# A minibinder against a DUF721 domain-containing protein

The binder covered a largely helical surface of a DUF721 domain-containing protein from Orientia, together with an N-terminal loop and neighbouring strands. It was 67 residues long and met the target with two helices and its own N-terminal loop. All structures and binding effects described here were computed, and none was measured.

Target sequence: MQLISKTTFQIIRNILSSKYGKEYADIVLYWDKIVGPKLQGQSYPYKVIYPKNSNNCTLYVNVYDSVTNLELNFQREIITEKIAIYLGYKSIKKVVINLKPTLNNKN

Starting binder: SIEKFDLETITSPADVRAFIRAAVAENEGLIDASGKSKGEQRRRKRDMRRILGIIEAVFMPPVADSN

Predicted structure:
């Protein structure tokens, strides 16, 4: 995360890891790199779900416009690969993208 | 400074807002000192504030009565 200091990054990472897990923390902190700055502004990683009978996690992403929904759905496999690069191992196998109404529509 | 914020000290919405304000102020200072053009500095501040705004939302519990 080149836009914030290393100290800021580390504090956020520690807090998110403790509350939501290491994978979610890194996904949130690297989200602009994972999807690119154009799509980052209209998308939000919501949660990671850890299934009991699988070591493969599912990432849930909320998106707030139709263009971003379409583009991120085409990129689901690329997203999992980029997440693996930042984590250093494969953990996200499935990405679920949910189109949500915009809270601040048209503005 | 920002180093005093950690899991044990960020326990309320007010603590989250205090941390984010401190993080924004520190990182704006670093951008001001970066030697980048004024246009590049403004872009970096906008992007940094956007990312920290997302982090603020993630730290907050869901609002039970969101309007």

Each mutant was made from the running best, initially the starting binder, and compared with it.

## Helix 1, the N-terminal loop and position 51

Asn27→Trp was predicted to make the binder far inferior to the running best. In binder helix 1, Asn27 had rested against target Ile4 and hydrogen-bonded to target Thr8 and the backbone of target Ser5. The mutant could not be placed reliably on the target. A bulky indole probably could neither fit this spot nor reproduce the amide's bonds.

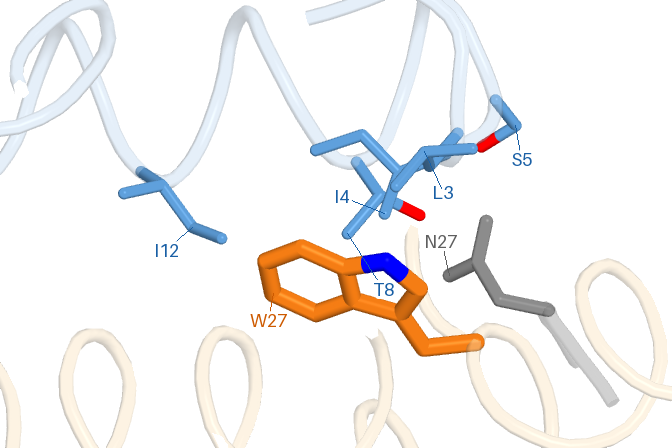
Asn27→Trp, with the old side chain in gray, the new one in orange, and target Leu3, Ile4, Ser5, Thr8 and Ile12 in blue. Dashes in these pictures mark polar contacts in a single prediction; the text goes by what most predictions agree on, which may be fewer bonds.

With Phe19→Ile, binding was expected to be severely compromised. The binder's Phe19, also in helix 1, had lain against target Ile11 and Ile12, and no dependable complex emerged without it. Isoleucine is hydrophobic too, so the ring's size and shape presumably mattered.

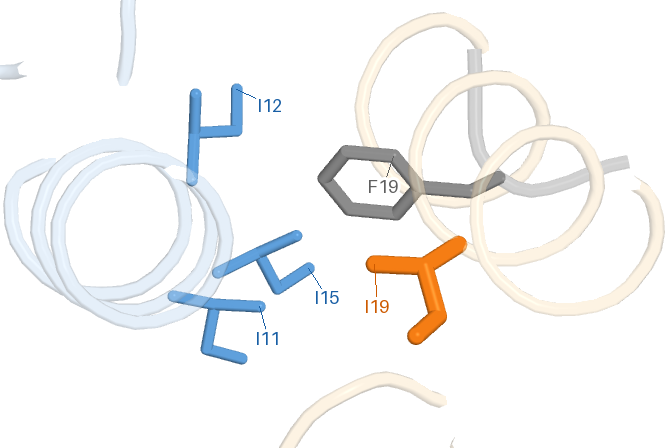
Phe19→Ile beside target Ile11, Ile12 and Ile15.

On this prediction, Asp6→Leu made binding much weaker. Asp6, in the binder's N-terminal loop, had only grazed target Ile15, yet the mutant had no convincing binding mode. So faint a contact did not explain the loss, although the loop may have needed a polar residue here.

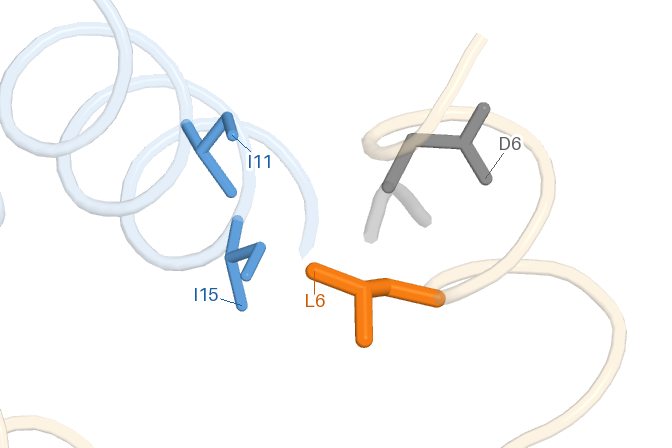
Asp6→Leu near target Ile11 and Ile15.

Ile51→Val appeared neutral for modelled binding and was not kept. In binder helix 2, Ile51 had sat against target Leu3, which the shorter valine scarcely reached. That packing seemed to contribute little.

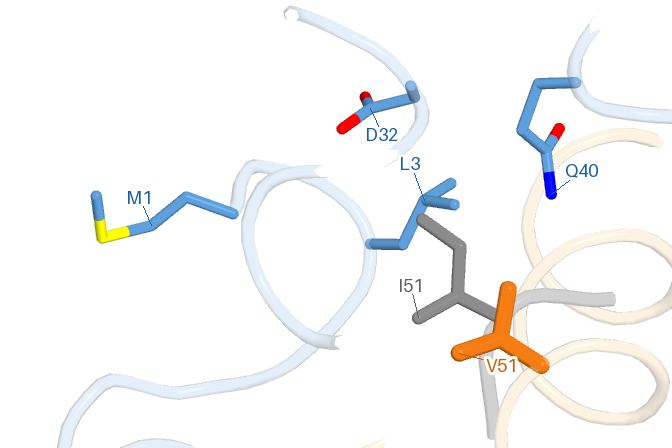
Ile51→Val with target Met1, Leu3, Asp32 and Gln40.

The computed affinity with Phe19→Tyr trailed far behind that of the running best. Where phenylalanine had covered target Ile11 and Ile12, tyrosine left the binder's placement uncertain. Burying a hydroxyl there was probably costly. Taken with the isoleucine mutant, this suggested a need for a side chain both aromatic and nonpolar.

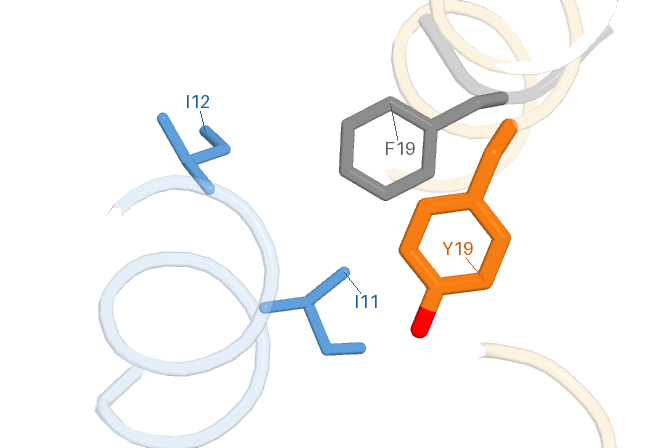
Phe19→Tyr, laid onto the earlier design's pose, with target Ile11 and Ile12.

Glu3→Thr counted as neutral for predicted binding and was set aside. The binder's loop glutamate had leaned on target Thr7, whereas threonine only skimmed target Thr7 and Ile11. Close contact here appeared dispensable.

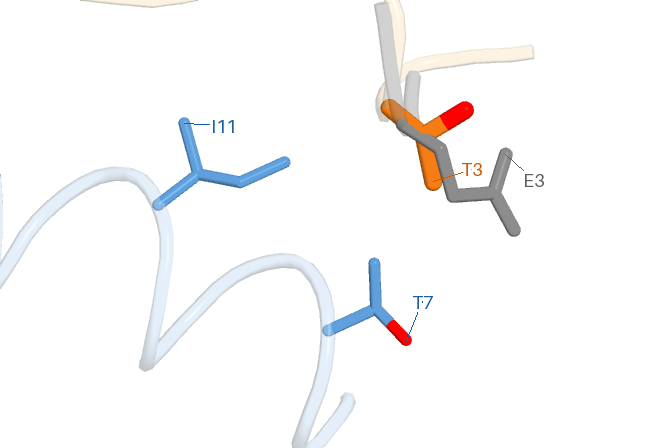
Glu3→Thr next to target Thr7 and Ile11.

## Helix 2 and loop position 5

Pro62→Met made the binder superior in predicted binding, and this mutant became the running best. Proline, late in binder helix 2, had made no lasting contact, while methionine reached target Ile15 and Lys19. Its flexible, nonpolar chain plausibly suited both the isoleucine and the hydrocarbon stem of the lysine, outweighing a lost hydrogen bond from the backbone of binder Val58 to target Tyr20.

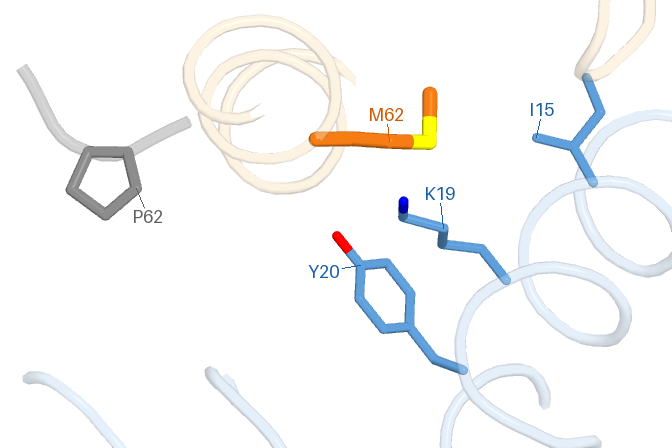
Pro62→Met, with the old binder laid onto the new pose, beside target Ile15, Lys19 and Tyr20.

With Arg50→Tyr/Ala57→Met, binding was expected to suffer. Binder Arg50 had lain against target Gln40; tyrosine kept that contact, added target Asp32 and hydrogen-bonded to the backbone of target Val28. Methionine settled onto target Tyr44, which alanine had only brushed, and binder Glu26 and Leu30 gained contacts with target Ser5. These additions did not explain the decline, and neither mutation could be blamed alone.

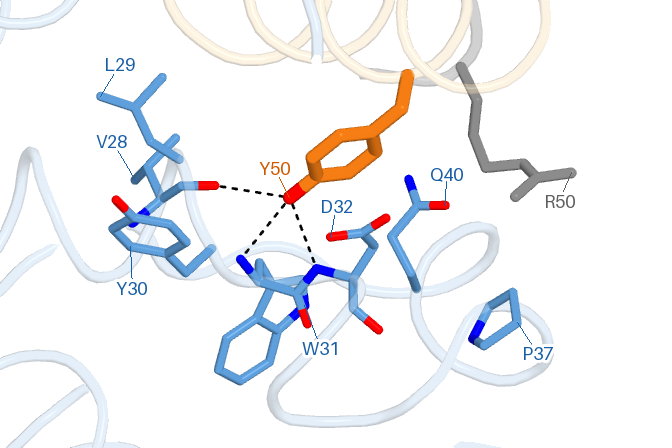
Arg50→Tyr among target residues including Val28, Trp31, Asp32 and Gln40.

Phe5→Ile made binding weaker in the prediction. The binder's loop phenylalanine had lightly touched target Ile11 and Ile15, and isoleucine retained only the touch on Ile11. Binder Ile2 also lost its packing against target Thr7, so the ring may have helped position the loop.

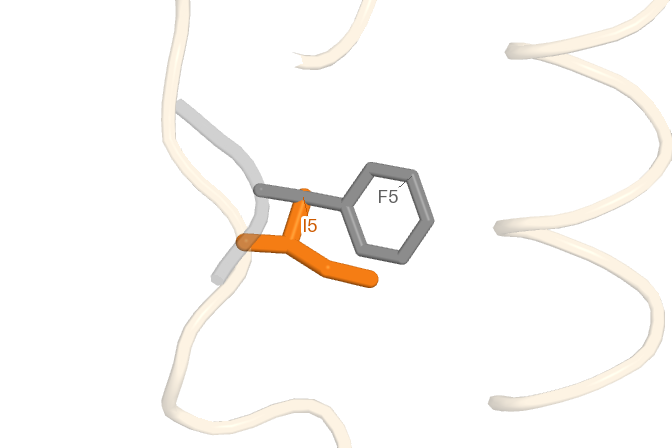
Phe5→Ile, with no target residue close enough to be drawn.

Pro61→Gln appeared to boost computed binding greatly and joined Met62 in the running best. This helix 2 proline had held no steady contact, whereas glutamine lay at the edge of target Tyr44, Tyr46, Asn62 and Lys100. Elsewhere, binder Arg50 formed a salt bridge with target Asp32, binder Leu7 met target Ile15, and binder Val58 met target Leu16. Proline lacks the backbone NH that a helix uses for hydrogen bonding, so its replacement may have let the whole helix sit better.

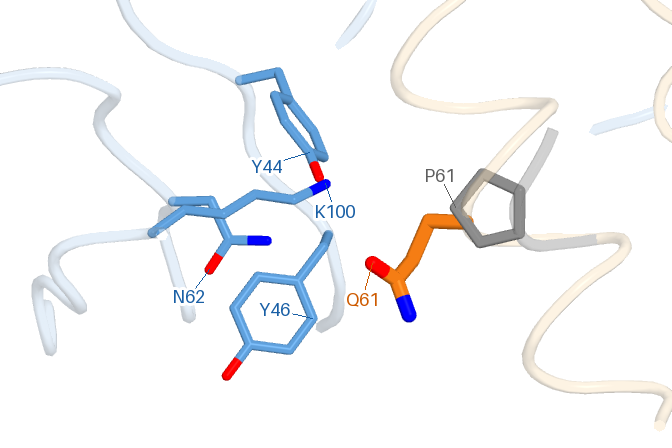
Pro61→Gln with target Tyr44, Tyr46, Asn62 and Lys100.

The predicted affinity with Asp65→Leu trailed that of the running best. Near the end of binder helix 2, aspartate had just reached target Tyr20, while leucine lay against target Tyr46. Binder Ile54 and Gln61 gained contacts, but binder Arg50 lost a hydrogen bond to target Gln40 and binder Val58 came away from target Leu16. The helix may have shifted toward the target's strands at a net cost.

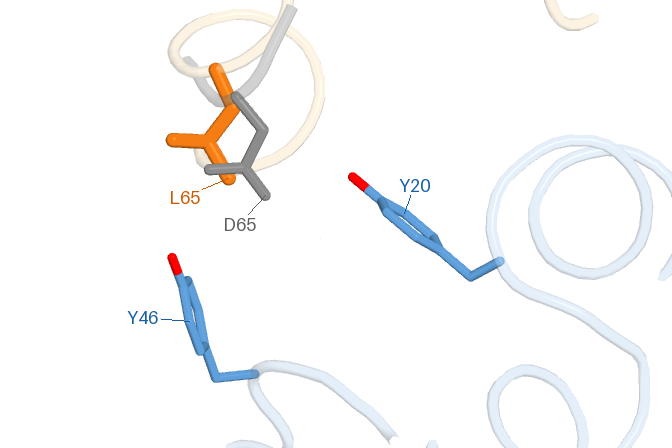
Asp65→Leu with target Tyr20 and Tyr46.

Ile51→Tyr/Ile54→Thr was a winner for modelled binding, and both mutations were carried forward. Binder Tyr51 kept isoleucine's contacts with target Leu3 and Ile4, extended to target Leu29 and Asp32, and hydrogen-bonded to the Leu29 backbone. Binder Ile54 had only skirted target Trp31, Asp32, Ser43 and Tyr44. Threonine instead nestled against target Gln40 and Tyr44, hydrogen-bonding to both the backbone and side chain of Gln40.

Binder Arg50 meanwhile gave up its salt bridge and its side-chain contacts with target Gln40, bonding to that residue through its own backbone instead. The new hydroxyls probably suited this partly polar surface, though neither mutation was tested alone.

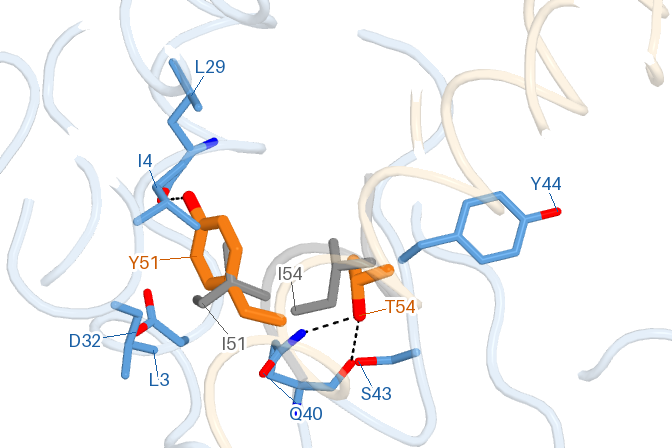
Ile51→Tyr/Ile54→Thr with target Leu3, Ile4, Leu29, Asp32, Gln40 and Tyr44.

Phe59→Leu left predicted binding on par with the running best and was not adopted. The binder's helix 2 ring had pressed against target Ile12, Ile15 and Leu16. Leucine made only glancing contact with the latter two, and binder Leu7 lost target Ile15. The thinner packing did not explain why the change was tolerated.

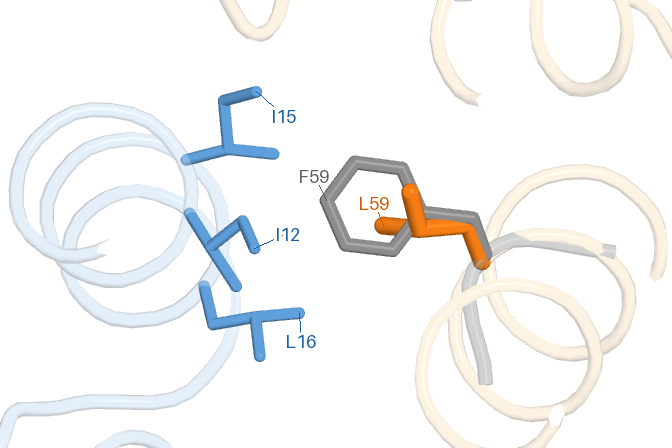
Phe59→Leu facing target Ile12, Ile15 and Leu16.

With Arg50→Asn, binding was expected to be essentially untouched, and arginine stayed. Asparagine lost the contact with target Gly41 but preserved the hydrogen bond from the binder's backbone to target Gln40. In this setting, the long charged side chain seemed to add little.

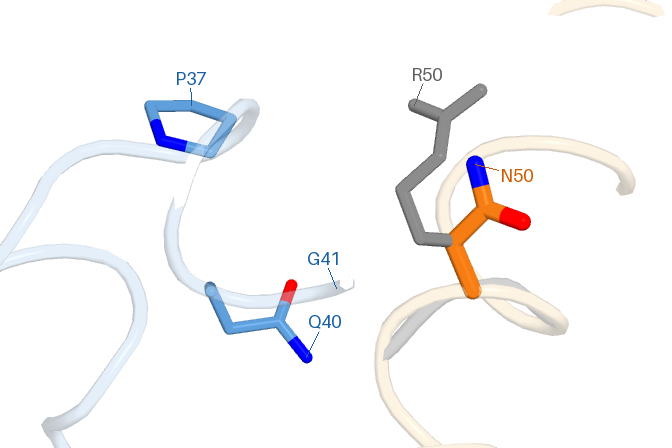
Arg50→Asn near target Pro37, Gln40 and Gly41.

## Around the target's first helix

Asp6→Ser made computed binding about the same and was not kept. Like aspartate, serine in the binder's loop only grazed target Ile15. Set beside the leucine mutant, this suggested that a small polar side chain mattered more than a negative charge.

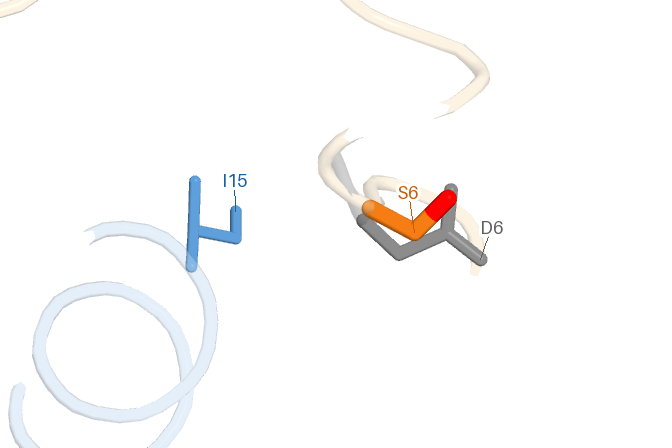
Asp6→Ser beside target Ile15.

Glu3→Tyr appeared neutral in the prediction, leaving the running best unchanged. Tyrosine rested on target Thr7 as glutamate had, while binder Arg50 lost its backbone bond to target Gln40. As with threonine, this loop position seemed permissive.

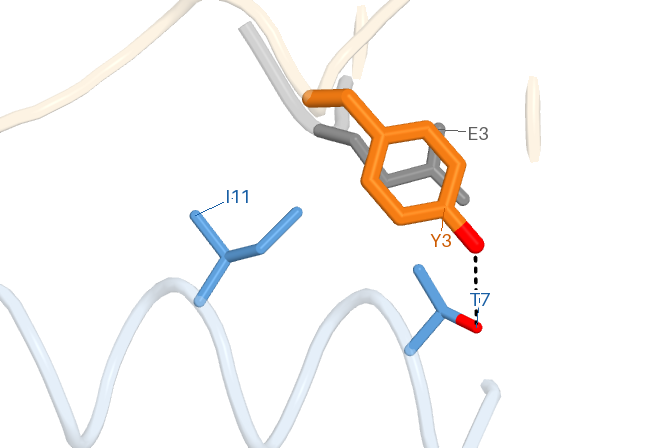
Glu3→Tyr with target Thr7 and Ile11.

The modelled affinity with Ile55→Tyr fell short of that of the running best. In binder helix 2, tyrosine kept isoleucine's contact with target Ile12, added target Val28 and Leu29, and hydrogen-bonded to the Val28 backbone. Binder Phe19 gained target Ile15, but binder Ile2, Leu7 and Arg50 lost contacts with target Thr7, Ile15 and Gln40, respectively. Accommodating the larger ring may have unsettled the rest of the interface.

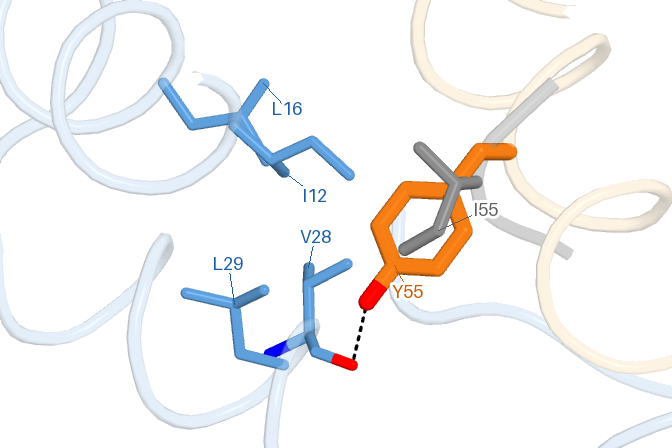
Ile55→Tyr among target Ile12, Leu16, Val28 and Leu29.

Asp6→Val/Leu52→Trp was a heavy loser for predicted binding. Valine sat more closely on target Ile15 than aspartate had. Binder Leu52 had contacted target Ile4; tryptophan also reached target Thr8 and Ile12 and hydrogen-bonded to the backbone of target Leu3. Binder Gln61 gained target Tyr46, binder Ile2 left target Thr7 and Thr8, and binder Glu3 moved from target Thr7 to Asn14. Another hydrophobic residue at position 6, the bulky indole or both could have displaced the binder's loop.

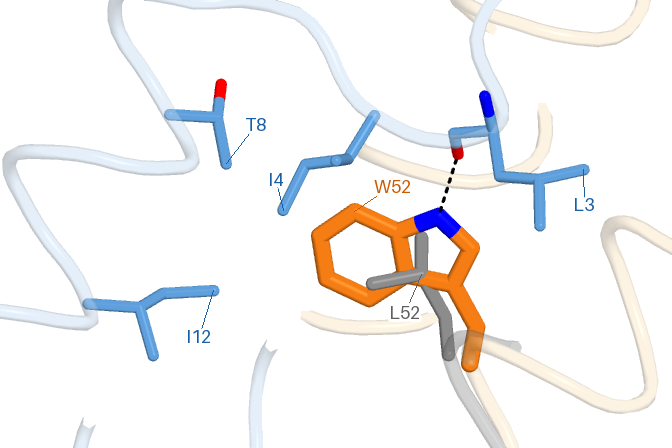
Leu52→Trp with target Leu3, Ile4, Thr8 and Ile12.

Glu26→His was predicted to bind on par with the running best and was not retained. In binder helix 1, glutamate had made marginal contact with target Ser5, Thr7 and Thr8, whereas histidine hydrogen-bonded to Ser5. That bond may have done little more than replace one with water.

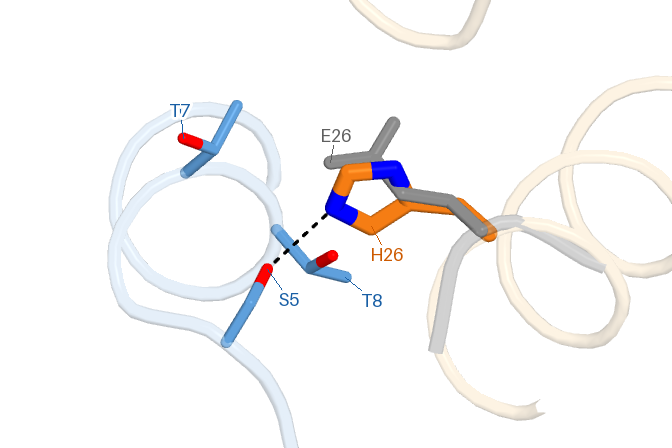
Glu26→His near target Ser5, Thr7 and Thr8.

## The whole interface

The best design overall carried Ile51→Tyr/Ile54→Thr/Pro61→Gln/Pro62→Met. Its predicted binding was far better than that of the start, and its interface was modelled with confidence.

Final binder: SIEKFDLETITSPADVRAFIRAAVAENEGLIDASGKSKGEQRRRKRDMRRYLGTIEAVFMQMVADSN

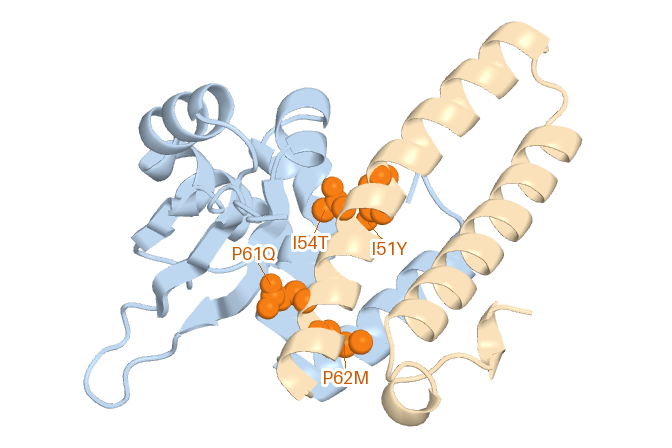
The final complex, with the target in pale blue, the binder in pale orange and the side chains that differ from the start as orange spheres.

The predictions favored nonpolar cover for target Ile11, Ile12, Ile15 and Leu16, supplied by binder Ile2, Leu7, Phe19, Ile55, Val58, Phe59 and Met62. Binder position 19 needed phenylalanine among the residues tried, while position 59 accepted leucine. Beside the target's N-terminal loop, the compact amide of binder Asn27 was strongly preferred to tryptophan.

Along binder helix 2, they favored Tyr51 and Thr54 together, hydrogen-bonding to target Leu29 and Gln40, and the replacement of both prolines: by methionine at 62 and by glutamine at 61, which bonded to target Tyr44 in the final model. Binder positions 3 and 26 were tolerant, position 50 accepted asparagine, and position 6 did best with a small polar residue.

The changes to avoid, on these predictions, were large rings at binder positions 27 and 55, leucine at 6 or 65, and the loss of Phe5 or Phe19, along with the pairs Arg50→Tyr/Ala57→Met and Asp6→Val/Leu52→Trp. Larger side chains often added local contacts, but were usually disfavored when established contacts elsewhere gave way.